Target, a putative RNase H-fold nuclease of the HicB family from Paraburkholderia (possibly a single domain): MNILTIDNHRAVVTYDPDTDMLRGEFLGLNGGADFYASDIPTLKAEGSRSLAAFLEVCKENGIDPFRHFSGRFNARINPELHARAVETAAAEGISLNQLIERAIEHEVMT

Starting binder, a 122-residue nanobody: EVQLQASGGGLVQAGGSLRLSCAASGSGILVNYMAWYRQSPGKERELVAKSAGGTTYYADSVKGRFTISNDAAKNTVDLQMNSLKPEDTAVYYCNAYLSVLGGKPLKREDVWGQGTQVTVSS

Predicted complex (target, then binder):
């Protein structure tokens, strides 16, 4: 997964085989501000332009441009793994939520 | 809801020119790109040109003859077709990829116009 940061916002970069171009897609927006280019410098410029346009449309329509996460979500996992997570949390003296948060942090942080 | 209105087709002699226009209408939309496709009798639909911000793409068969341009303020895209050939005869469809922002912001839409006939006589 290729991530670029544009104006302090993260975007995923993928290849578009139909046009032989790079496609950028911002993460965490309350909508889409996709952008396209044939090289990285141009892609960053198009991303900045697309983000600015997205923010302006949101402002004109009274829409919060960013997704907000409460920290609450539902997950469905293997029942045996679920049982082992409960056991591990108990053995460590922490809640299941704390174990899960630590595991997620380990996977997504560097 | 979101609609694409395409216009400008017709009958023209080889070597002539036509200008197609397409507008996306709807409130709370952001157009990520707009494109023109065409479909000739007995062939698959093909991408002719795409406009995404300041980036453009053209099929090899139309490079140097066709020019795509957009007006982001009006959510319109035009296709200027010059030096038309009989093989350019097709139904031309405009297409937009857009986001709908009116309180349901995660929905992205791939929207198509009704098509407009372009016929180039020899």
């Amino acid at each position: 997964m290729n991530i670029l940061t544009i104006d302090n916002h993260r975007a995923v970069v993928t290849y578009d085989p139909d046009t032989d171009m790079l496609r950028g897609e911002f993460l965490g927006l309350n909508g889409g501000a996709d952008f396209y280019a044939s090289d990285i410098p141009t892609l960053k410029a198009e991303g900045s332009r697309s983000l600015a346009a997205f923010l302006e449309v949101c402002k004109e329509n009274g829409i919060d441009p960013f997704r907000h996460f409460s920290g609450r979500f539902n997950a469905r996992i293997n029942p045996e793994l679920h049982a082992r997570a409960v056991e591990t949390a108990a053995a460590e003296g922490i809640s299941l939520n704390q174990l899960i948060e630590r595991a997620i942090e380990h996977e997504v942080m560097t | 809801e979101v609609q694409l209105q395409a216009s400008g087709g017709g009958l023209v002699q080889a070597g002539g020119s036509l200008r197609l226009s397409c507008a996306a209408s709807g409130s709370g939309i952001l157009v990520n790109y707009m494109a023109w496709y065409r479909q000739s009798p007995g062939k698959e639909r093909e991408l002719v040109a795409k406009s995404a911000g300041g980036t453009t793409y053209y099929a090899d068969s139309v490079k140097g003859r066709f020019t795509i341009s957009n007006d982001a303020a009006k959510n319109t895209v035009d296709l200027q077709m010059n030096s038309l050939k009989p093989e350019d005869t097709a139904v031309y469809y405009c297409n937009a990829y857009l986001s709908v922002l009116g309180g349901k912001p995660l929905k992205r839409e791939d929207v198509w116009g009704q098509g407009t006939q372009v016929t180039v006589s020899s």

The target site comprised strand residues Met21, Arg23, Tyr36 and Ala37; helical residues Glu46, Arg49, Ala53, Phe54, Val57 and Asn61; and loop residues Asp18, Thr19, Asn30, Gly31, Gly32, Asp34 and Ile63. Numbering is sequential along each chain and follows no antibody scheme. All structures and changes in binding were computed, and none was measured. Each mutation was made in the best design so far, termed the reference, which was initially the starting binder.

## Round 1: p.Asn32Lys

Binder Asn32 (CDR1) lay against target Asp34 and hydrogen-bonded to its backbone. With p.Asn32Lys, the target was predicted to be held more weakly. No reliable binding geometry emerged. Although lysine could complement the aspartate's charge, its long side chain may have fitted poorly.

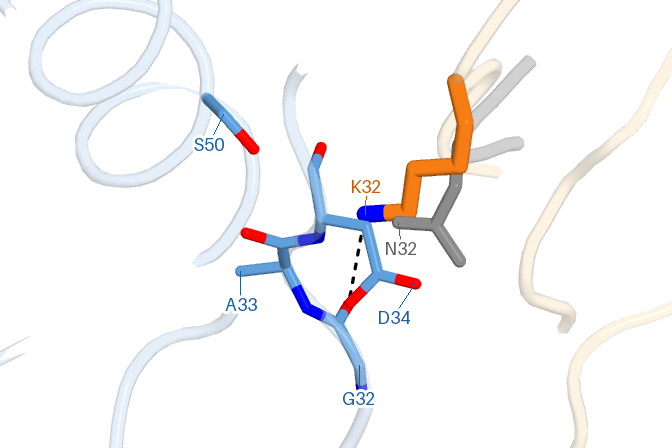
The p.Asn32Lys site near target Gly32, Ala33 and Asp34, with the old side chain gray, the new one orange and target residues blue. Throughout, dashed lines are the polar contacts of just the one model drawn; a bond that most other predictions lack is treated as absent in the text.

## Round 2: p.Tyr33Pro

Binder Tyr33 (CDR1) rested on target Tyr36. Predicted binding by the p.Tyr33Pro variant trailed that of the reference, and its placement was uncertain. Proline removes the aromatic ring and restricts the backbone, either of which could have mattered.

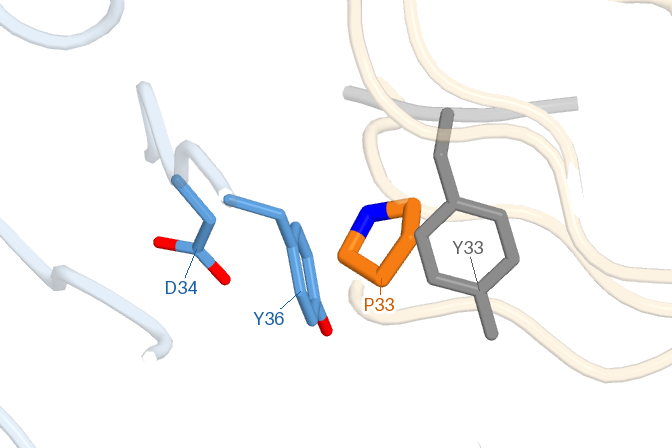
The p.Tyr33Pro site with target Asp34 and Tyr36.

## Round 3: p.Gly53Ile

Binder Gly53 (CDR2) only grazed target Glu46. After p.Gly53Ile, the binder showed a computed loss in affinity and could not be positioned dependably. A branched side chain may have crowded the interface or strained a turn suited to glycine.

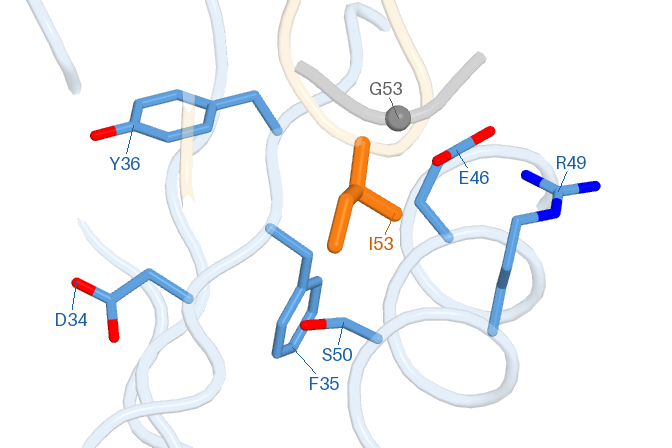
The p.Gly53Ile variant laid onto the earlier design's pose, near target Tyr36, Glu46 and Arg49.

## Round 4: p.Arg108Ile

Binder Arg108 (CDR3) lay along target Glu25 and formed salt bridges with it and Asp34. The prediction for p.Arg108Ile was a probable loss in affinity. The modelled complex was unreliable, but isoleucine plausibly lacked the reach and charge to engage these acidic residues.

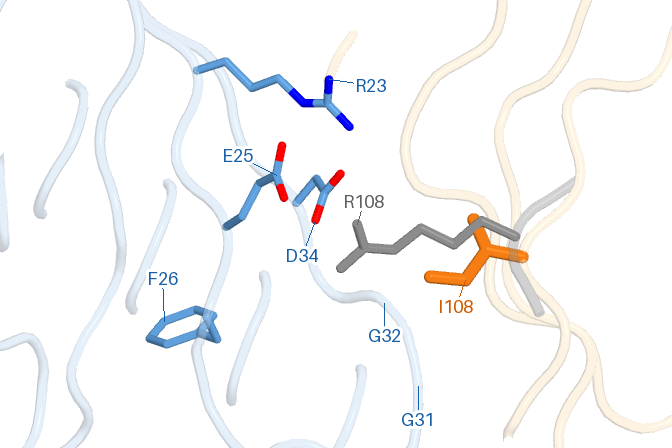
The p.Arg108Ile site with target Arg23, Glu25 and Asp34.

## Round 5: p.Tyr57Ile

Binder Tyr57 (CDR2) leaned on target Thr19. Once p.Tyr57Ile was introduced, a weaker hold on the target was expected, and no arrangement was well supported. The shorter isoleucine may have been unable to cover this target loop as a flat ring could.

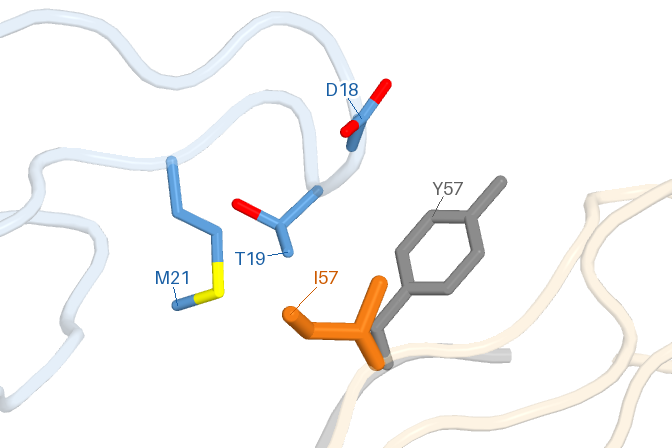
The p.Tyr57Ile site with target Asp18, Thr19 and Met21.

## Round 6: p.Thr55Leu

Binder Thr55 (CDR2) contacted target Met21 and Tyr36 and hydrogen-bonded to the Tyr36 backbone. Modelled binding by the p.Thr55Leu variant fell below that of the reference, with its orientation unresolved. Leucine is larger and has no hydroxyl, so it probably could not satisfy the target's strand edge.

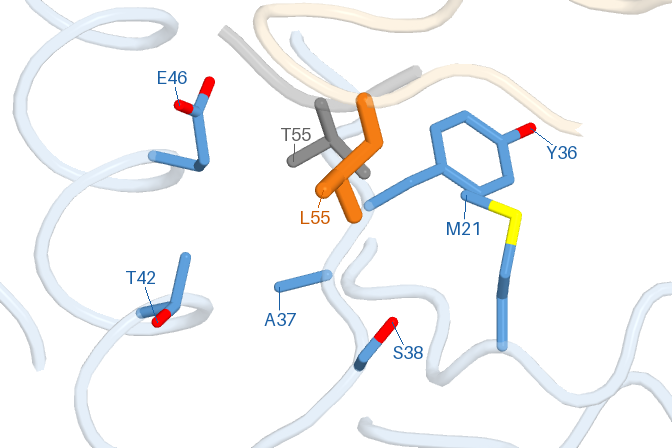
The p.Thr55Leu site with target Met21, Tyr36 and Ala37.

## Round 7: p.Leu30Glu

Binder Leu30 (CDR1) sat against Ala53, Phe54 and Val57 of the target helix. After p.Leu30Glu, predicted affinity declined, and no trustworthy complex was obtained. Placing a carboxylate on this hydrophobic patch would likely cost hydration without supplying a polar partner.

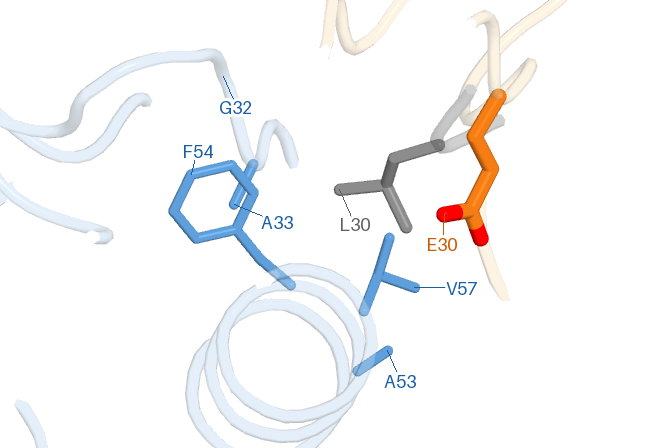
The p.Leu30Glu site with target Ala53, Phe54 and Val57.

## Round 8: p.Tyr33Ala

The p.Tyr33Ala mutation truncated the binder ring that met target Tyr36. The computed verdict was a likely loss in affinity, with the binding mode undetermined. Since alanine lacks proline's backbone restriction, the missing ring was the simplest explanation for both results at this position.

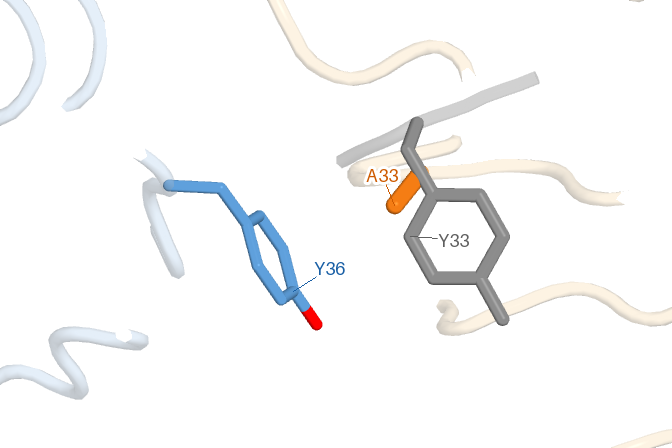
The p.Tyr33Ala site with target Tyr36.

## Round 9: p.Tyr33Trp

Binder Tyr33, the partner of target Tyr36, was next enlarged. With p.Tyr33Trp, the target was predicted to be held about equally tightly, and the reference was unchanged. Tryptophan kept the contact with Tyr36 and added a hydrogen bond to it, while binder Asn32 switched its hydrogen bond from the backbone of target Asp34 to that of Gly32. Either aromatic residue apparently sufficed, and the added bond brought no evident net benefit.

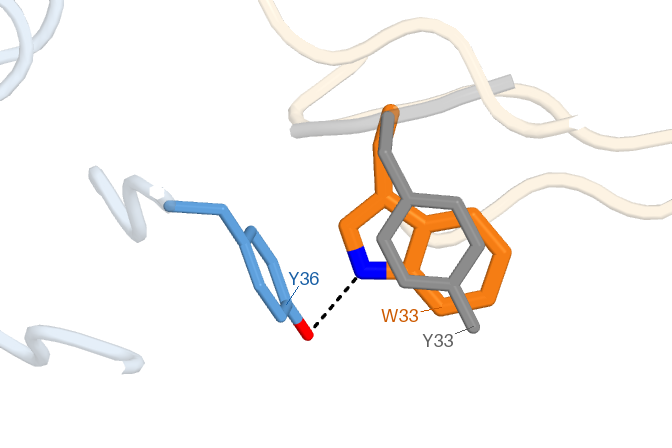
The p.Tyr33Trp site with target Tyr36.

## Round 10: p.Gly54Arg

Binder Gly54 (CDR2) hydrogen-bonded through its backbone to target Glu46. Predicted binding by the p.Gly54Arg variant surpassed that of the reference, which it replaced. Arginine preserved the bond and lay against target Arg49, despite bringing two positive charges close together. The benefit probably came from side-chain contact that glycine could not offer.

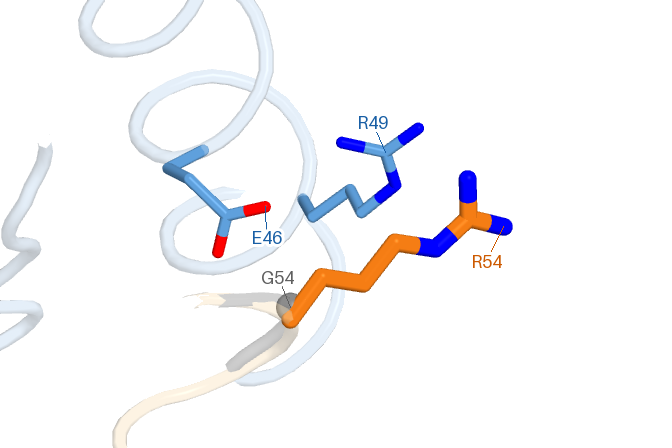
The p.Gly54Arg site with target Glu46 and Arg49.

## Round 11: p.Asn32Tyr

In the new reference, binder Asn32 still touched target Asp34. After p.Asn32Tyr, the binder showed a large computed loss in affinity and had no credible placement. Together with the lysine result, this suggested limited room for long or bulky side chains.

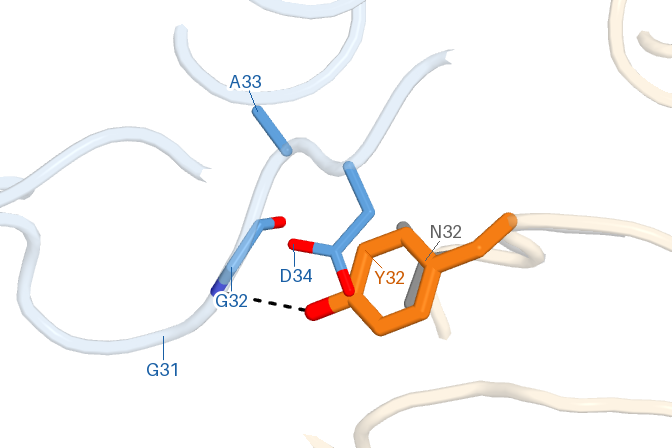
The p.Asn32Tyr site with target Gly31, Gly32, Ala33 and Asp34.

## Round 12: p.Thr56Pro

Binder Thr56 (CDR2) made only marginal contact with target Met21. The prediction for p.Thr56Pro was a steep drop in affinity, with an ill-defined complex. So minor a contact did not explain this. Proline may instead have distorted the backbone carrying binder Thr55 and Tyr57.

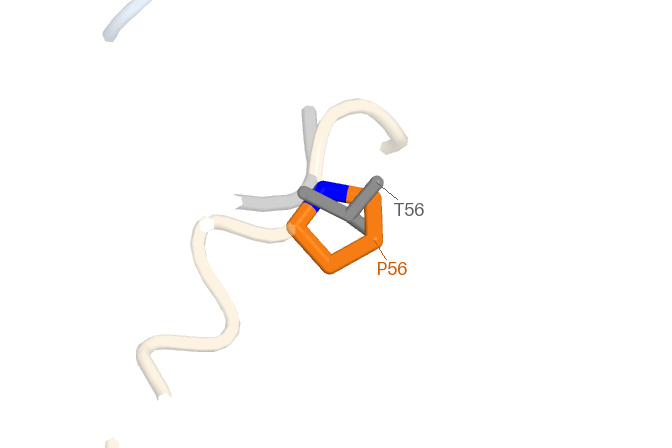
The p.Thr56Pro site, with no target residue close enough to be drawn.

## Round 13: p.Leu30Ala

Binder Leu30 now contacted target Ala53 and Phe54. With p.Leu30Ala, a looser hold on the target was predicted. Alanine touched only Phe54, although binder Ser99 gained contact with target Gly31, and binder Leu101 with target Cys58. These additions apparently did not make up for poorer coverage of the hydrophobic patch.

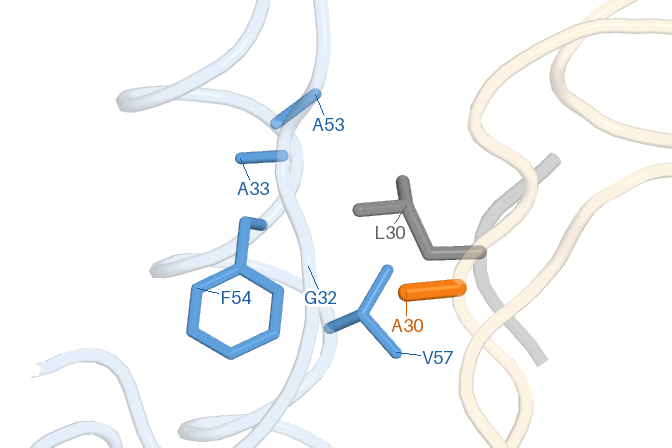
The p.Leu30Ala site with target Ala53, Phe54 and Val57.

## Round 14: p.Lys50Ser

Binder Lys50 (CDR2) lay against target Thr19, and in the starting design had also formed a salt bridge with target Asp16. Modelled binding by the p.Lys50Ser variant fell far behind that of the reference, and its geometry was doubtful. Serine was probably too short to reach this acidic loop, and it also removed a complementary charge.

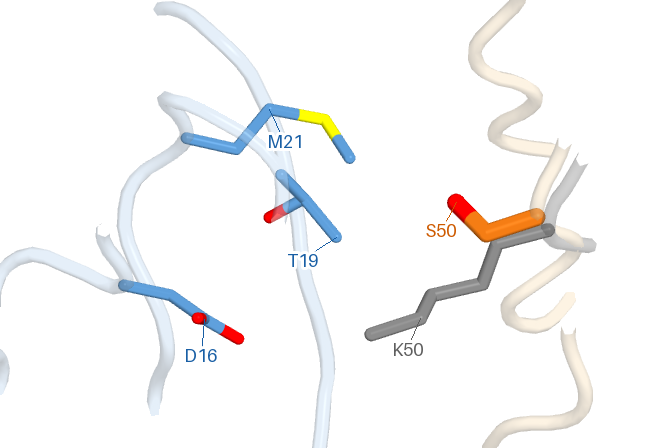
The p.Lys50Ser site with target Asp16, Thr19 and Met21.

## Round 15: p.Ala52Pro

Binder Ala52 (CDR2) abutted target Tyr36. After p.Ala52Pro, predicted affinity fell sharply, and the binder's position could not be established. Proline adds bulk and removes a backbone hydrogen-bond donor, so it may have disturbed both this close fit and the shape of CDR2.

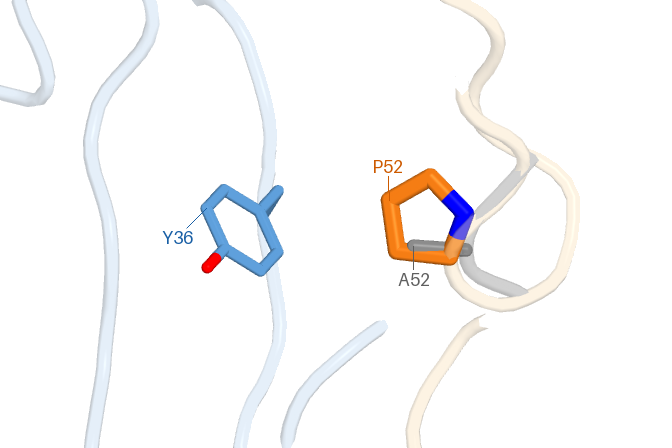
The p.Ala52Pro site with target Tyr36.

## Round 16: p.Asn32Ile

The p.Asn32Ile mutation altered the binder residue lying against target Asp34. The computed verdict was a probable gain in affinity, and the variant became the reference, retaining Arg54. Isoleucine kept the Asp34 contact, while binder Leu30, Ser99 and Leu101 gained contacts with target Ala33, Gly32 and Phe54, respectively. A compact, branched side chain seemingly fitted where lysine and tyrosine had not, and may have helped seat the neighboring loops.

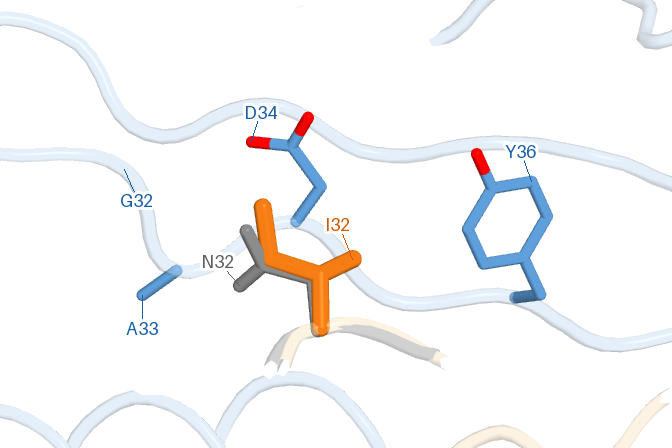
The p.Asn32Ile site with target Gly32, Ala33, Asp34 and Tyr36.

## Round 17: p.Ser99Asn

Binder Ser99 (CDR3) touched target Gly32 and hydrogen-bonded to its backbone. With p.Ser99Asn, the target was predicted to be held more tightly, and the mutation joined Ile32 and Arg54 in the reference. Asparagine maintained both interactions. Binder Leu30 shifted from target Ala33 to Val57, binder Ile32 reached target Gly32, and binder Lys50 traded its contact with target Thr19 for a hydrogen bond to Tyr36. Binder Leu101 lost contact with target Phe54. The local contacts alone did not explain the gain, which may have reflected this wider resettling.

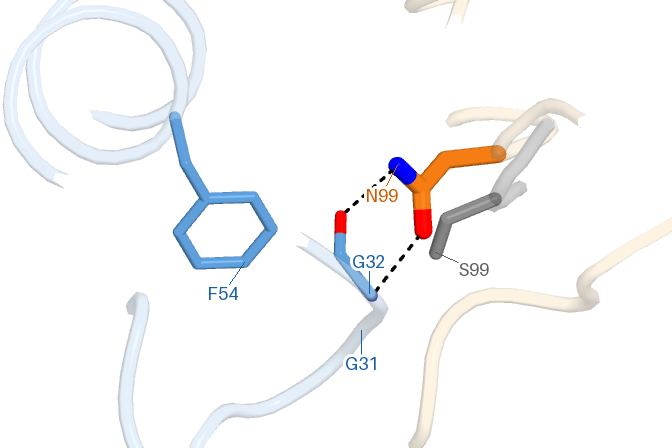
The p.Ser99Asn site with target Gly31, Gly32 and Phe54.

## Round 18: p.Arg54Glu

Binder Arg54 hydrogen-bonded through its backbone to target Glu46 and lay against the like-charged target Arg49. Predicted binding by the p.Arg54Glu variant resembled that of the reference, which was retained. Glutamate preserved the bond and the contact and removed the like-charge pairing with Arg49, but formed no salt bridge. Side-chain contact therefore seemed to matter more here than the sign of the charge.

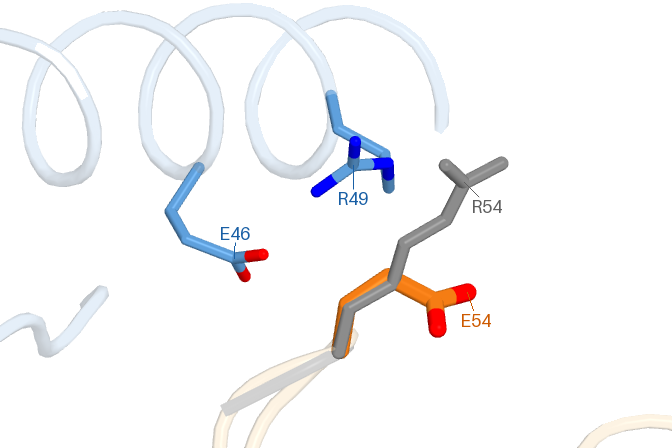
The p.Arg54Glu site with target Glu46 and Arg49.

## Final design and requirements of the site

The best design, p.Asn32Ile/p.Gly54Arg/p.Ser99Asn, had a confidently modelled interface and was predicted to bind far better than the starting binder.

Final sequence: EVQLQASGGGLVQAGGSLRLSCAASGSGILVIYMAWYRQSPGKERELVAKSAGRTTYYADSVKGRFTISNDAAKNTVDLQMNSLKPEDTAVYYCNAYLNVLGGKPLKREDVWGQGTQVTVSS

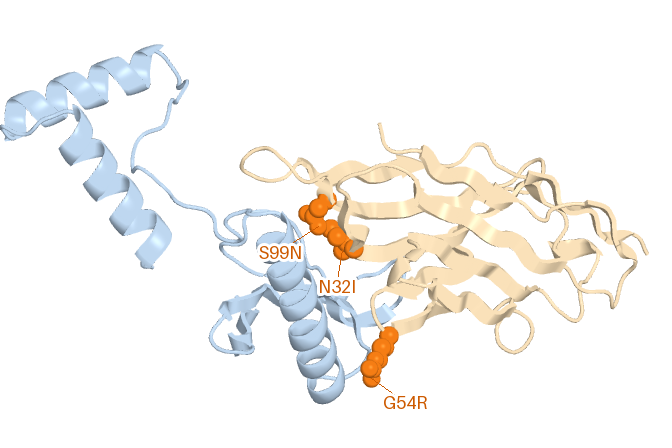
The final complex, with the target pale blue, the binder pale orange and side chains differing from the start shown as orange spheres.

Around target Tyr36, the predictions favored an aromatic residue at binder position 33, a small alanine at 52 and a backbone-bonding threonine at 55. They also favored the long Lys50, which ended beside Tyr36, and Tyr57, which covered target Thr19 and Met21 and hydrogen-bonded to the Asp18 backbone.

On the target helix, they favored a sizeable hydrophobic side chain at binder position 30, against Phe54 and Val57. Binder Leu101 and Leu106 extended this coverage to target Ile63, but were never varied. At binder position 54, a long side chain of either charge appeared to suit target Arg49, with the backbone bonded to Glu46.

Along the target loop from Gly31 to Asp34, they favored a compact isoleucine at binder position 32 and a hydrogen-bonding asparagine at 99. Arginine was preferred to isoleucine at 108, although in the final model it lay against target Gly31 and Gly32 without its original salt bridges.

The predictions disfavored proline at binder positions 33, 52 and 56, lysine or tyrosine at 32, larger aliphatic residues at 53 and 55, an acidic residue at 30, and shortened side chains at 30, 33, 50 and 57.